# Antibody substitutions against Survivin

The target is Survivin, from Ecdysozoa: MSDMRARIKEALEEFDMHFFNDRLETFKDWPFQENCECTPEKLAAAGFVYCGTENEPDLVKCYVCLKELDGWEPEDDPWKEHVGHSGACPFLKYENIMGITLKEFCELEKARMMNHCMKGIKHSKAEWSEKRDEIQEKIFGKQKQ

The starting antibody Fv, with its heavy chain (HC) and light chain (LC) each numbered sequentially: VH: QVQLKESGPGLVAPSQSLSITCTVSGFSHDFYLDNWVRQPPGKGLEWLGMIYNDGTIDYNSALKSRLSISKDNSKSQVFLKMNSLHTDDTARYYCARSEGRYMEYWGQGTTLTVSS VL: DIQMTQSPASLSASVGETVTITCRASGNINKYLAWYQQKQGKSPQLLVYYASELADGVPSRFSGSGSGTQYSLKINSLQPEDFGSYYCQHDKNTPLTFGGGTKLEIK

Structure prediction before any mutation:
């Protein structure tokens, strides 16, 4: 339950990423600025936001499908990479939010919120599995002794 | 449920051409990638090429001069054509569809034998 | 072009054992790697994508791991239905390439 609140809070904080200019502004520290196809403008247009760190300086994430991509090369086209690694993402259907209907926007936002929820469910399952393995090891270890 | 079915000639003489049709049913998503993969008898998998949702095509570079991939979205069909067949083109040919470059749904495959 | 080297080429194991299959890429593939299972006479089936994500319906006894150029598929507590051939495949960019395969046989 507390993990679900954290997932919902994250999703609400990222709502502004529906807007191209807000996505573009995340790319201040993007390593490829010139002589490349993977420009901040193209990355933002393809639905990505910058998530880089010192350890992963070219990490991006789609704000809808939450797919993370790195290992960028100057000739990579952001749209083609989004399709190639997460072709099911509904952002690829509604690339220009200013040109879609309210119903279409609601469908996109529903998908975004669902993806945040499913990510939280997957995380909770991993924690339960880890706890189960921990208990089994304690039991199995006692039997060995 | 999602089904892919390849249909092709089965037996072909050397130097002739191969045409295989992949018919897809039960797939409801608008975005996808289609791949062609072959497997010679008793051997591993070899990627032949891929067609993106927008019609862009990437080919296996070693086979590019002999390959042609196309699709007909209205019939839910993807096509593979290979020219100038050799006996070492004998293999089981698969189509595969996915929402990424990994291959989620596979057809049953169709066997091509190239023999004189 | 990125080449995949898979090992071992064949492996014998008993039901209940844990096995690990490895793949090495000739260049960094940034976790853009999938694993497939192919049972005798059948089509390949996706097990893992993005190095560690289980495909729908795949039992949790399967797990993938790795980064950079080194990747592994681990199968805990082997079941009779797990015997067959396994392939890795990178999907960083085209051309897509497969590993040479690992034939997992019952001991």

Nothing here is measured in an experiment: both the structures and the effects on binding are computational predictions.

## Step 1: HC F to H at position 31

Problem: HC F31 rests against Survivin's L92 and K93. How is predicted binding affected by changing it to H?

Solution: It isn't, really, so the starting design remains the baseline. HC H31 lies against target G87 instead, perhaps trading one modest contact for another.

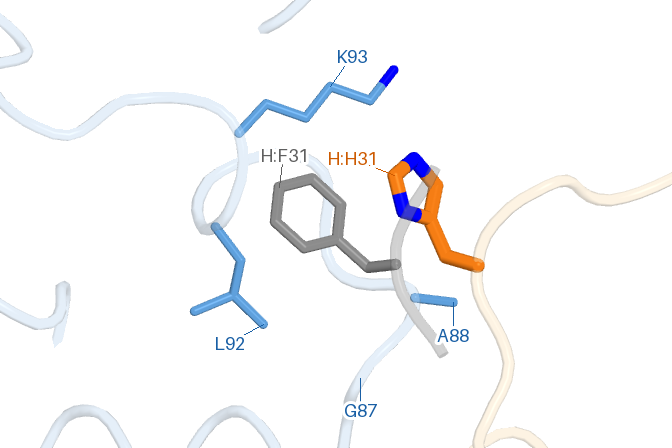
HC F to H at position 31, with the old side chain gray, the new one orange, and target G87, A88, L92 and K93 blue. Only one of the repeated predictions is pictured each time, with dashes for its possible hydrogen bonds; only those that persist from model to model count as bonds in the text.

## Step 2: HC T to H at position 56

Problem: HC T56 has no consistent contact with Survivin. Is a variant with H here worth pursuing for binding?

Solution: Not on this baseline, where predicted binding is unchanged, and T stays. HC H56 forms a hydrogen bond to target K80, but that apparently adds little.

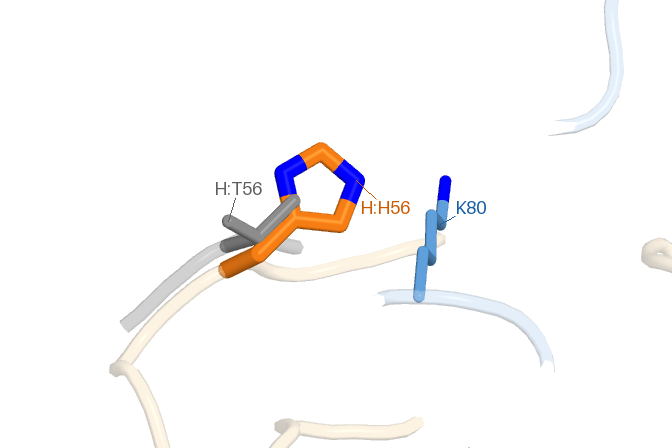
HC T to H at position 56, shown with target K80.

## Step 3: LC Y to E at position 32

Problem: LC Y32 sits against target L69 and H85 and hydrogen-bonds to the backbone of target D70. With E in its place, would the complex be more or less stable?

Solution: Less stable, by prediction, so Y stays. The variant has no reliable modelled pose from which to read contacts. A likely cost is the aromatic ring, whose broad surface glutamate cannot replace.

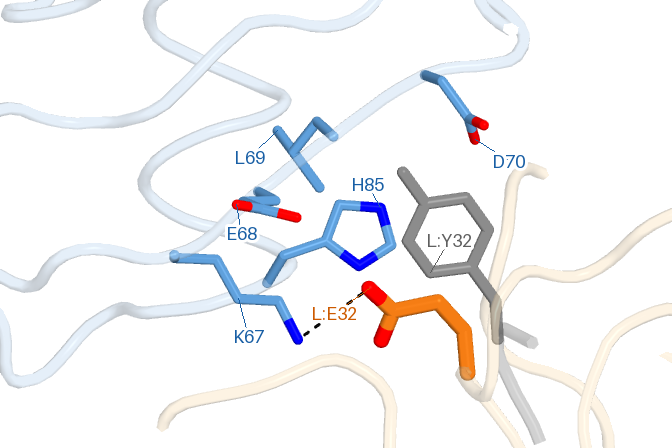
LC Y to E at position 32, shown with target K67, E68, L69, D70 and H85.

## Step 4: HC Y to F at position 52 and LC Y to F at position 50

Problem: HC Y52 leans on target K80, while LC Y50 only grazes target K67 and E68. With both changed to F, is binding tightened or loosened?

Solution: Seemingly neither, in the prediction, and the baseline stands. HC F52 has no persistent target contact, and LC F50 keeps the same faint ones. The two hydroxyl groups appear dispensable as a pair at this stage.

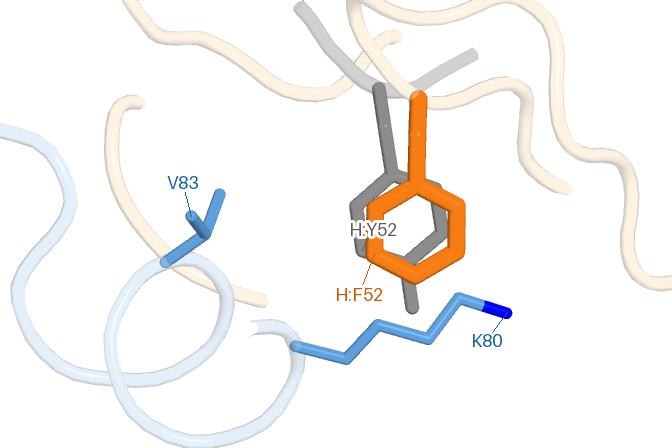
HC Y to F at position 52, shown with target K80 and V83.

## Step 5: HC D to E at position 30 and LC Y to K at position 50

Problem: HC D30 forms a salt bridge with target K93, and LC Y50 brushes target K67 and E68. How do E and K, respectively, affect predicted binding?

Solution: Hardly at all, and neither is kept. HC E30 preserves the salt bridge and also rests against K93, while LC K50 just reaches target E68. Conserving one charge and altering a marginal contact probably leaves the interface much as it was.

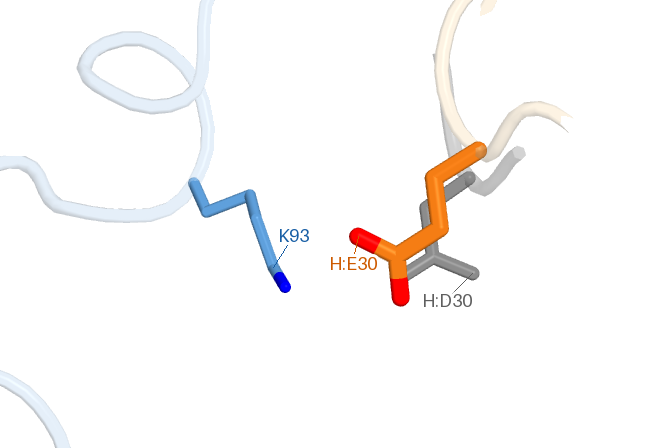
HC D to E at position 30, shown with target K93.

## Step 6: HC G to L at position 100

Problem: HC G100, in the third heavy-chain binding loop, lightly contacts target V83, G84 and H85. Is the L variant worth pursuing?

Solution: No, it is predicted to bind far worse, and G stays. Its placement on Survivin is uncertain. The neighbouring HC E99 and R101 normally hydrogen-bond to the target backbone to backbone, so there may be no room for a bulky branched side chain between them.

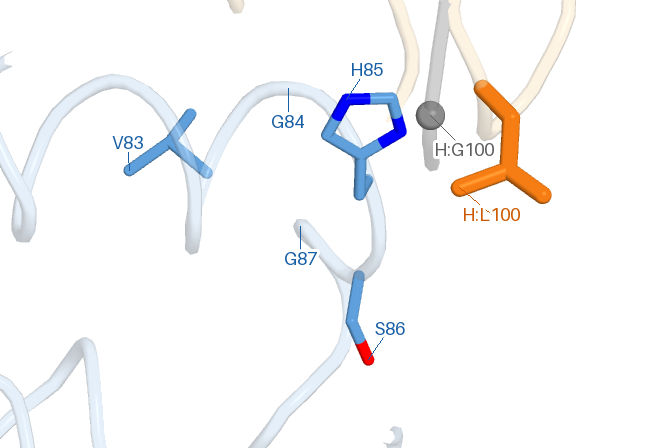
HC G to L at position 100, shown with target V83 through G87.

## Step 7: HC G to S at position 100

Problem: HC G100 has no side chain to offer target V83, G84 and H85, which it skims. If S went in, would the complex be more or less stable?

Solution: More stable, as computed, and this becomes the baseline. HC S100 nestles against target H85 and hydrogen-bonds to its backbone. Serine seems small enough to fit where leucine does not, while supplying a polar group that glycine lacks.

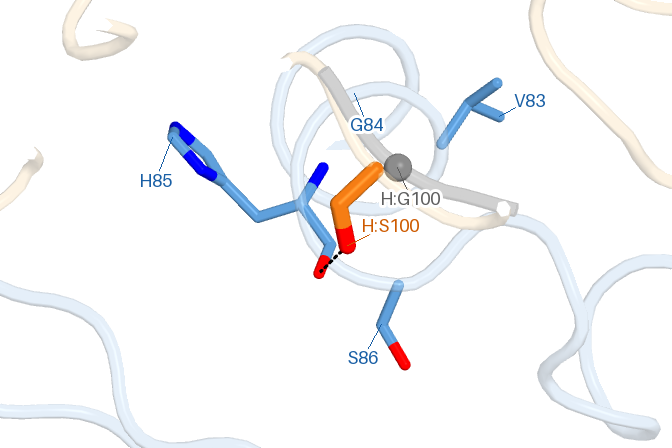
HC G to S at position 100, shown with target V83, G84, H85 and S86.

## Step 8: LC Y to S at position 32

Problem: LC Y32 still contacts target L69, H85 and the D70 backbone. With S here, is binding tightened or loosened?

Solution: Greatly loosened, by the look of the prediction, so Y stays. No dependable pose emerges. Serine keeps a hydroxyl, but presumably has neither the reach nor the surface to stand in for tyrosine.

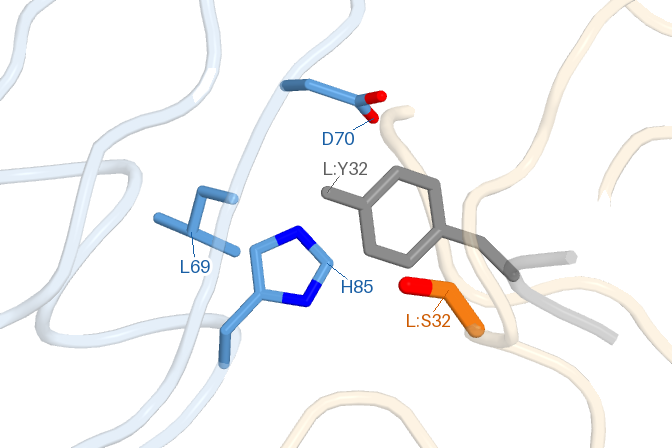
LC Y to S at position 32, shown with target L69, D70 and H85.

## Step 9: LC Y to E at position 32, alongside HC S100

Problem: LC Y32 touches target L69 and D70, and now shares target H85 with HC S100. How is predicted binding affected by E in this setting?

Solution: Negatively, and the baseline holds. LC E32 makes a salt bridge with target K67, and both touches and hydrogen-bonds to target H85. Nearby, LC N30 gains a hydrogen bond to target D70 and LC Y50 settles against K67, but LC K92 loses a salt bridge with target E73. The new contacts apparently cannot repay that loss together with the loss of the ring.

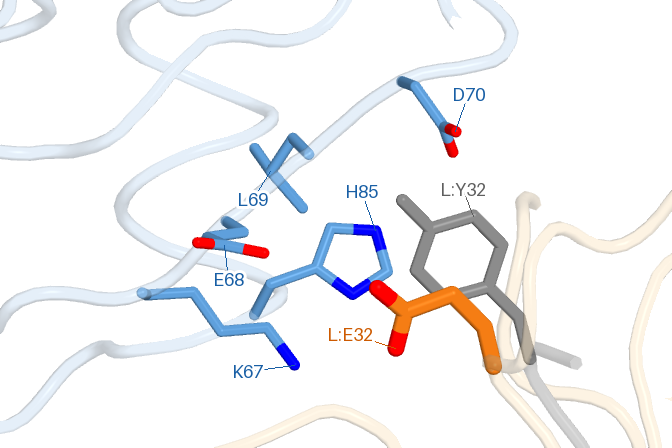
LC Y to E at position 32, shown with target K67 through D70 and H85.

## Step 10: HC Y to R at position 52

Problem: HC Y52 lies against target K80. Is the R variant worth pursuing for binding?

Solution: No, predicted binding is far worse, and Y stays. The complex cannot be modelled with confidence. Since F is tolerated here in the paired substitution of step 4, the trouble may be losing the ring, placing a positive charge beside K80, or both.

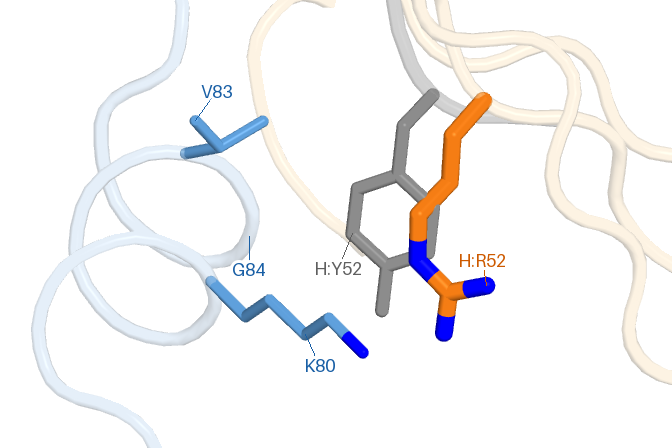
HC Y to R at position 52, shown with target K80, V83 and G84.

## Step 11: HC D to M at position 30 and HC S to F at position 100

Problem: In this baseline, HC D30 only grazes target K93, while HC S100 touches target H85 and hydrogen-bonds to its backbone. With M and F in their respective places, would the complex be more or less stable?

Solution: Much less stable, by prediction, and both substitutions are dropped. There is no trustworthy pose, and their effects cannot be separated. Crowding by HC F100 is a reasonable suspect, given the result with leucine.

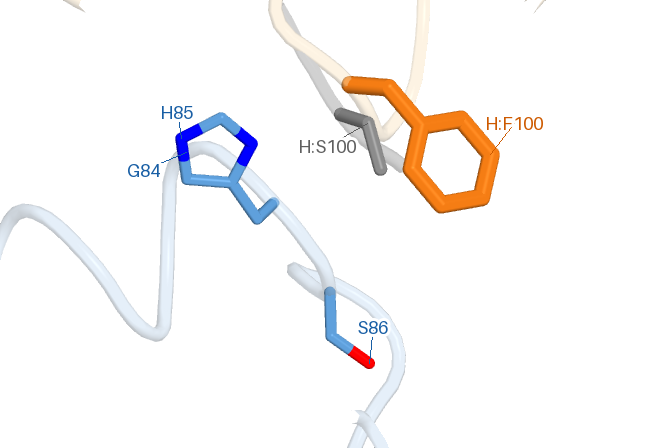
HC S to F at position 100, shown with target G84, H85 and S86.

## Step 12: HC F to R at position 31 and HC G to R at position 55

Problem: HC F31 now rests on target G87, L92 and K93, and HC G55 has no regular partner on Survivin. With R at both positions, is binding tightened or loosened?

Solution: Tightened, going by the prediction, and the pair joins the baseline. HC R31 lies against target A88 and K93, while HC R55 makes no lasting contact. These contacts do not readily explain the gain, and neither substitution can be credited alone.

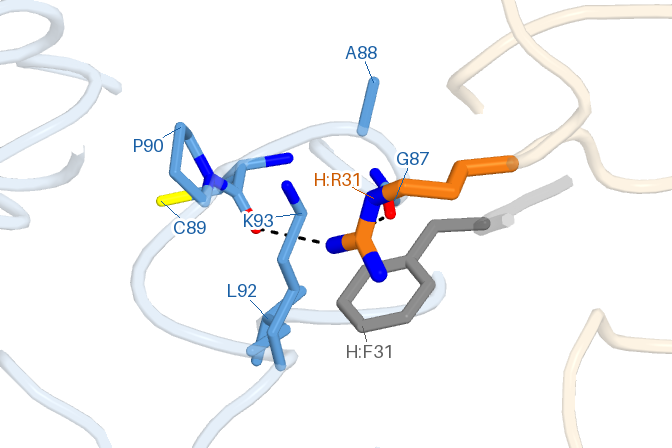
HC F to R at position 31, shown with target G87 through P90, L92 and K93.

## Step 13: HC T to H at position 56, alongside HC R55

Problem: HC T56 still has no consistent target contact, but now sits next to an arginine. How is predicted binding affected by H here?

Solution: Positively, and the substitution is carried forward. HC H56 itself only brushes target W79 and V83. Around it, HC R55 gains a salt bridge with target E95, and HC Y52 meets target G87 and hydrogen-bonds to its backbone. Histidine may help indirectly by positioning this loop, which would fit its neutral result in step 2, when HC R55 is absent.

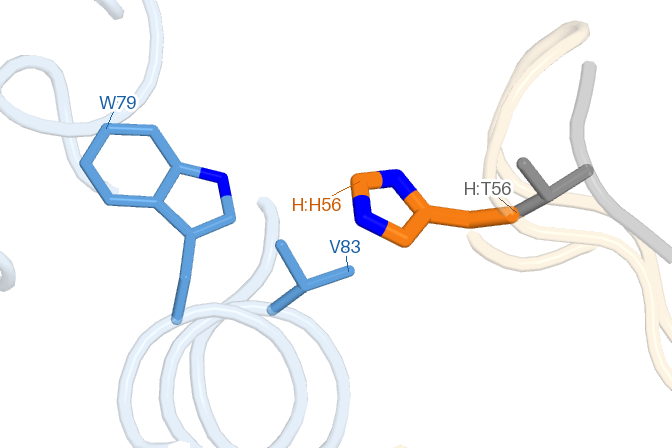
HC T to H at position 56, shown with target W79 and V83.

## Step 14: HC D to E at position 54

Problem: HC D54, in the same loop, makes no sustained contact with Survivin. Is the E variant worth pursuing?

Solution: Not for binding, which is predicted to be about the same, so D stays. HC E54 finds no steady partner either. HC H56 now rests against target K80 and V83, with no evident benefit.

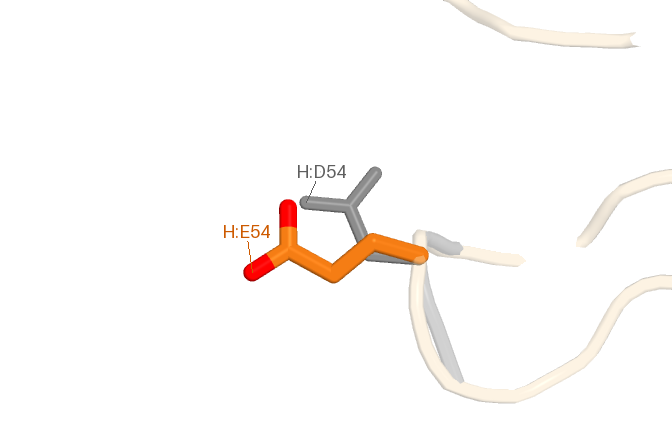
HC D to E at position 54, with no target residue close enough to be drawn.

## The resulting design: HC R31, R55, H56 and S100

The best design is the baseline from step 13, predicted to bind far better than the start and with a confidently modelled interface. Its substitutions are all in HC: F to R at position 31, G to R at position 55, T to H at position 56, and G to S at position 100.

Its sequence is: VH: QVQLKESGPGLVAPSQSLSITCTVSGFSHDRYLDNWVRQPPGKGLEWLGMIYNDRHIDYNSALKSRLSISKDNSKSQVFLKMNSLHTDDTARYYCARSESRYMEYWGQGTTLTVSS VL: DIQMTQSPASLSASVGETVTITCRASGNINKYLAWYQQKQGKSPQLLVYYASELADGVPSRFSGSGSGTQYSLKINSLQPEDFGSYYCQHDKNTPLTFGGGTKLEIK

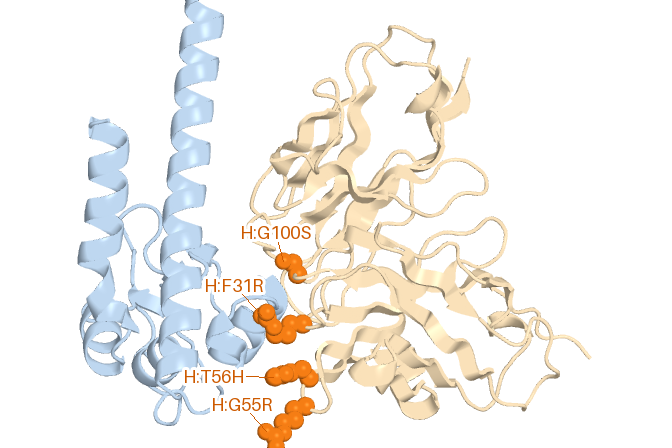
The whole final complex, with Survivin pale blue, the antibody pale orange, and side chains that differ from the start as orange spheres.

## What Survivin wants from a binder

The predictions favor a close fit along target G84 to C89, with hydrogen bonds to its backbone. HC E99 and R101 pair their backbones with target G87 and G84, respectively, and HC L33 also covers G84. HC position 100 does best with small, polar serine.

Aromatic side chains are favored on either side. LC Y32 lies against target H85 and hydrogen-bonds to target D70, while HC Y52 contacts target V83 and G87. LC N30 and K92 add contacts at target G71.

Complementary charges surround this core: HC D58 with target K80, HC R101 with target E81, HC R55 with target E95, and LC K92 with target E73. HC R31 hydrogen-bonds to the backbones of target A88 and C89, despite the like charge of target K93 nearby. HC R31, R55 and H56 are best kept together, since the arginines are tested only as a pair and histidine's predicted benefit appears only on a baseline containing them.

The predictions argue against bulk at HC position 100, arginine at HC position 52, and trading the ring at LC position 32 for a small or acidic side chain, even one that brings a new salt bridge.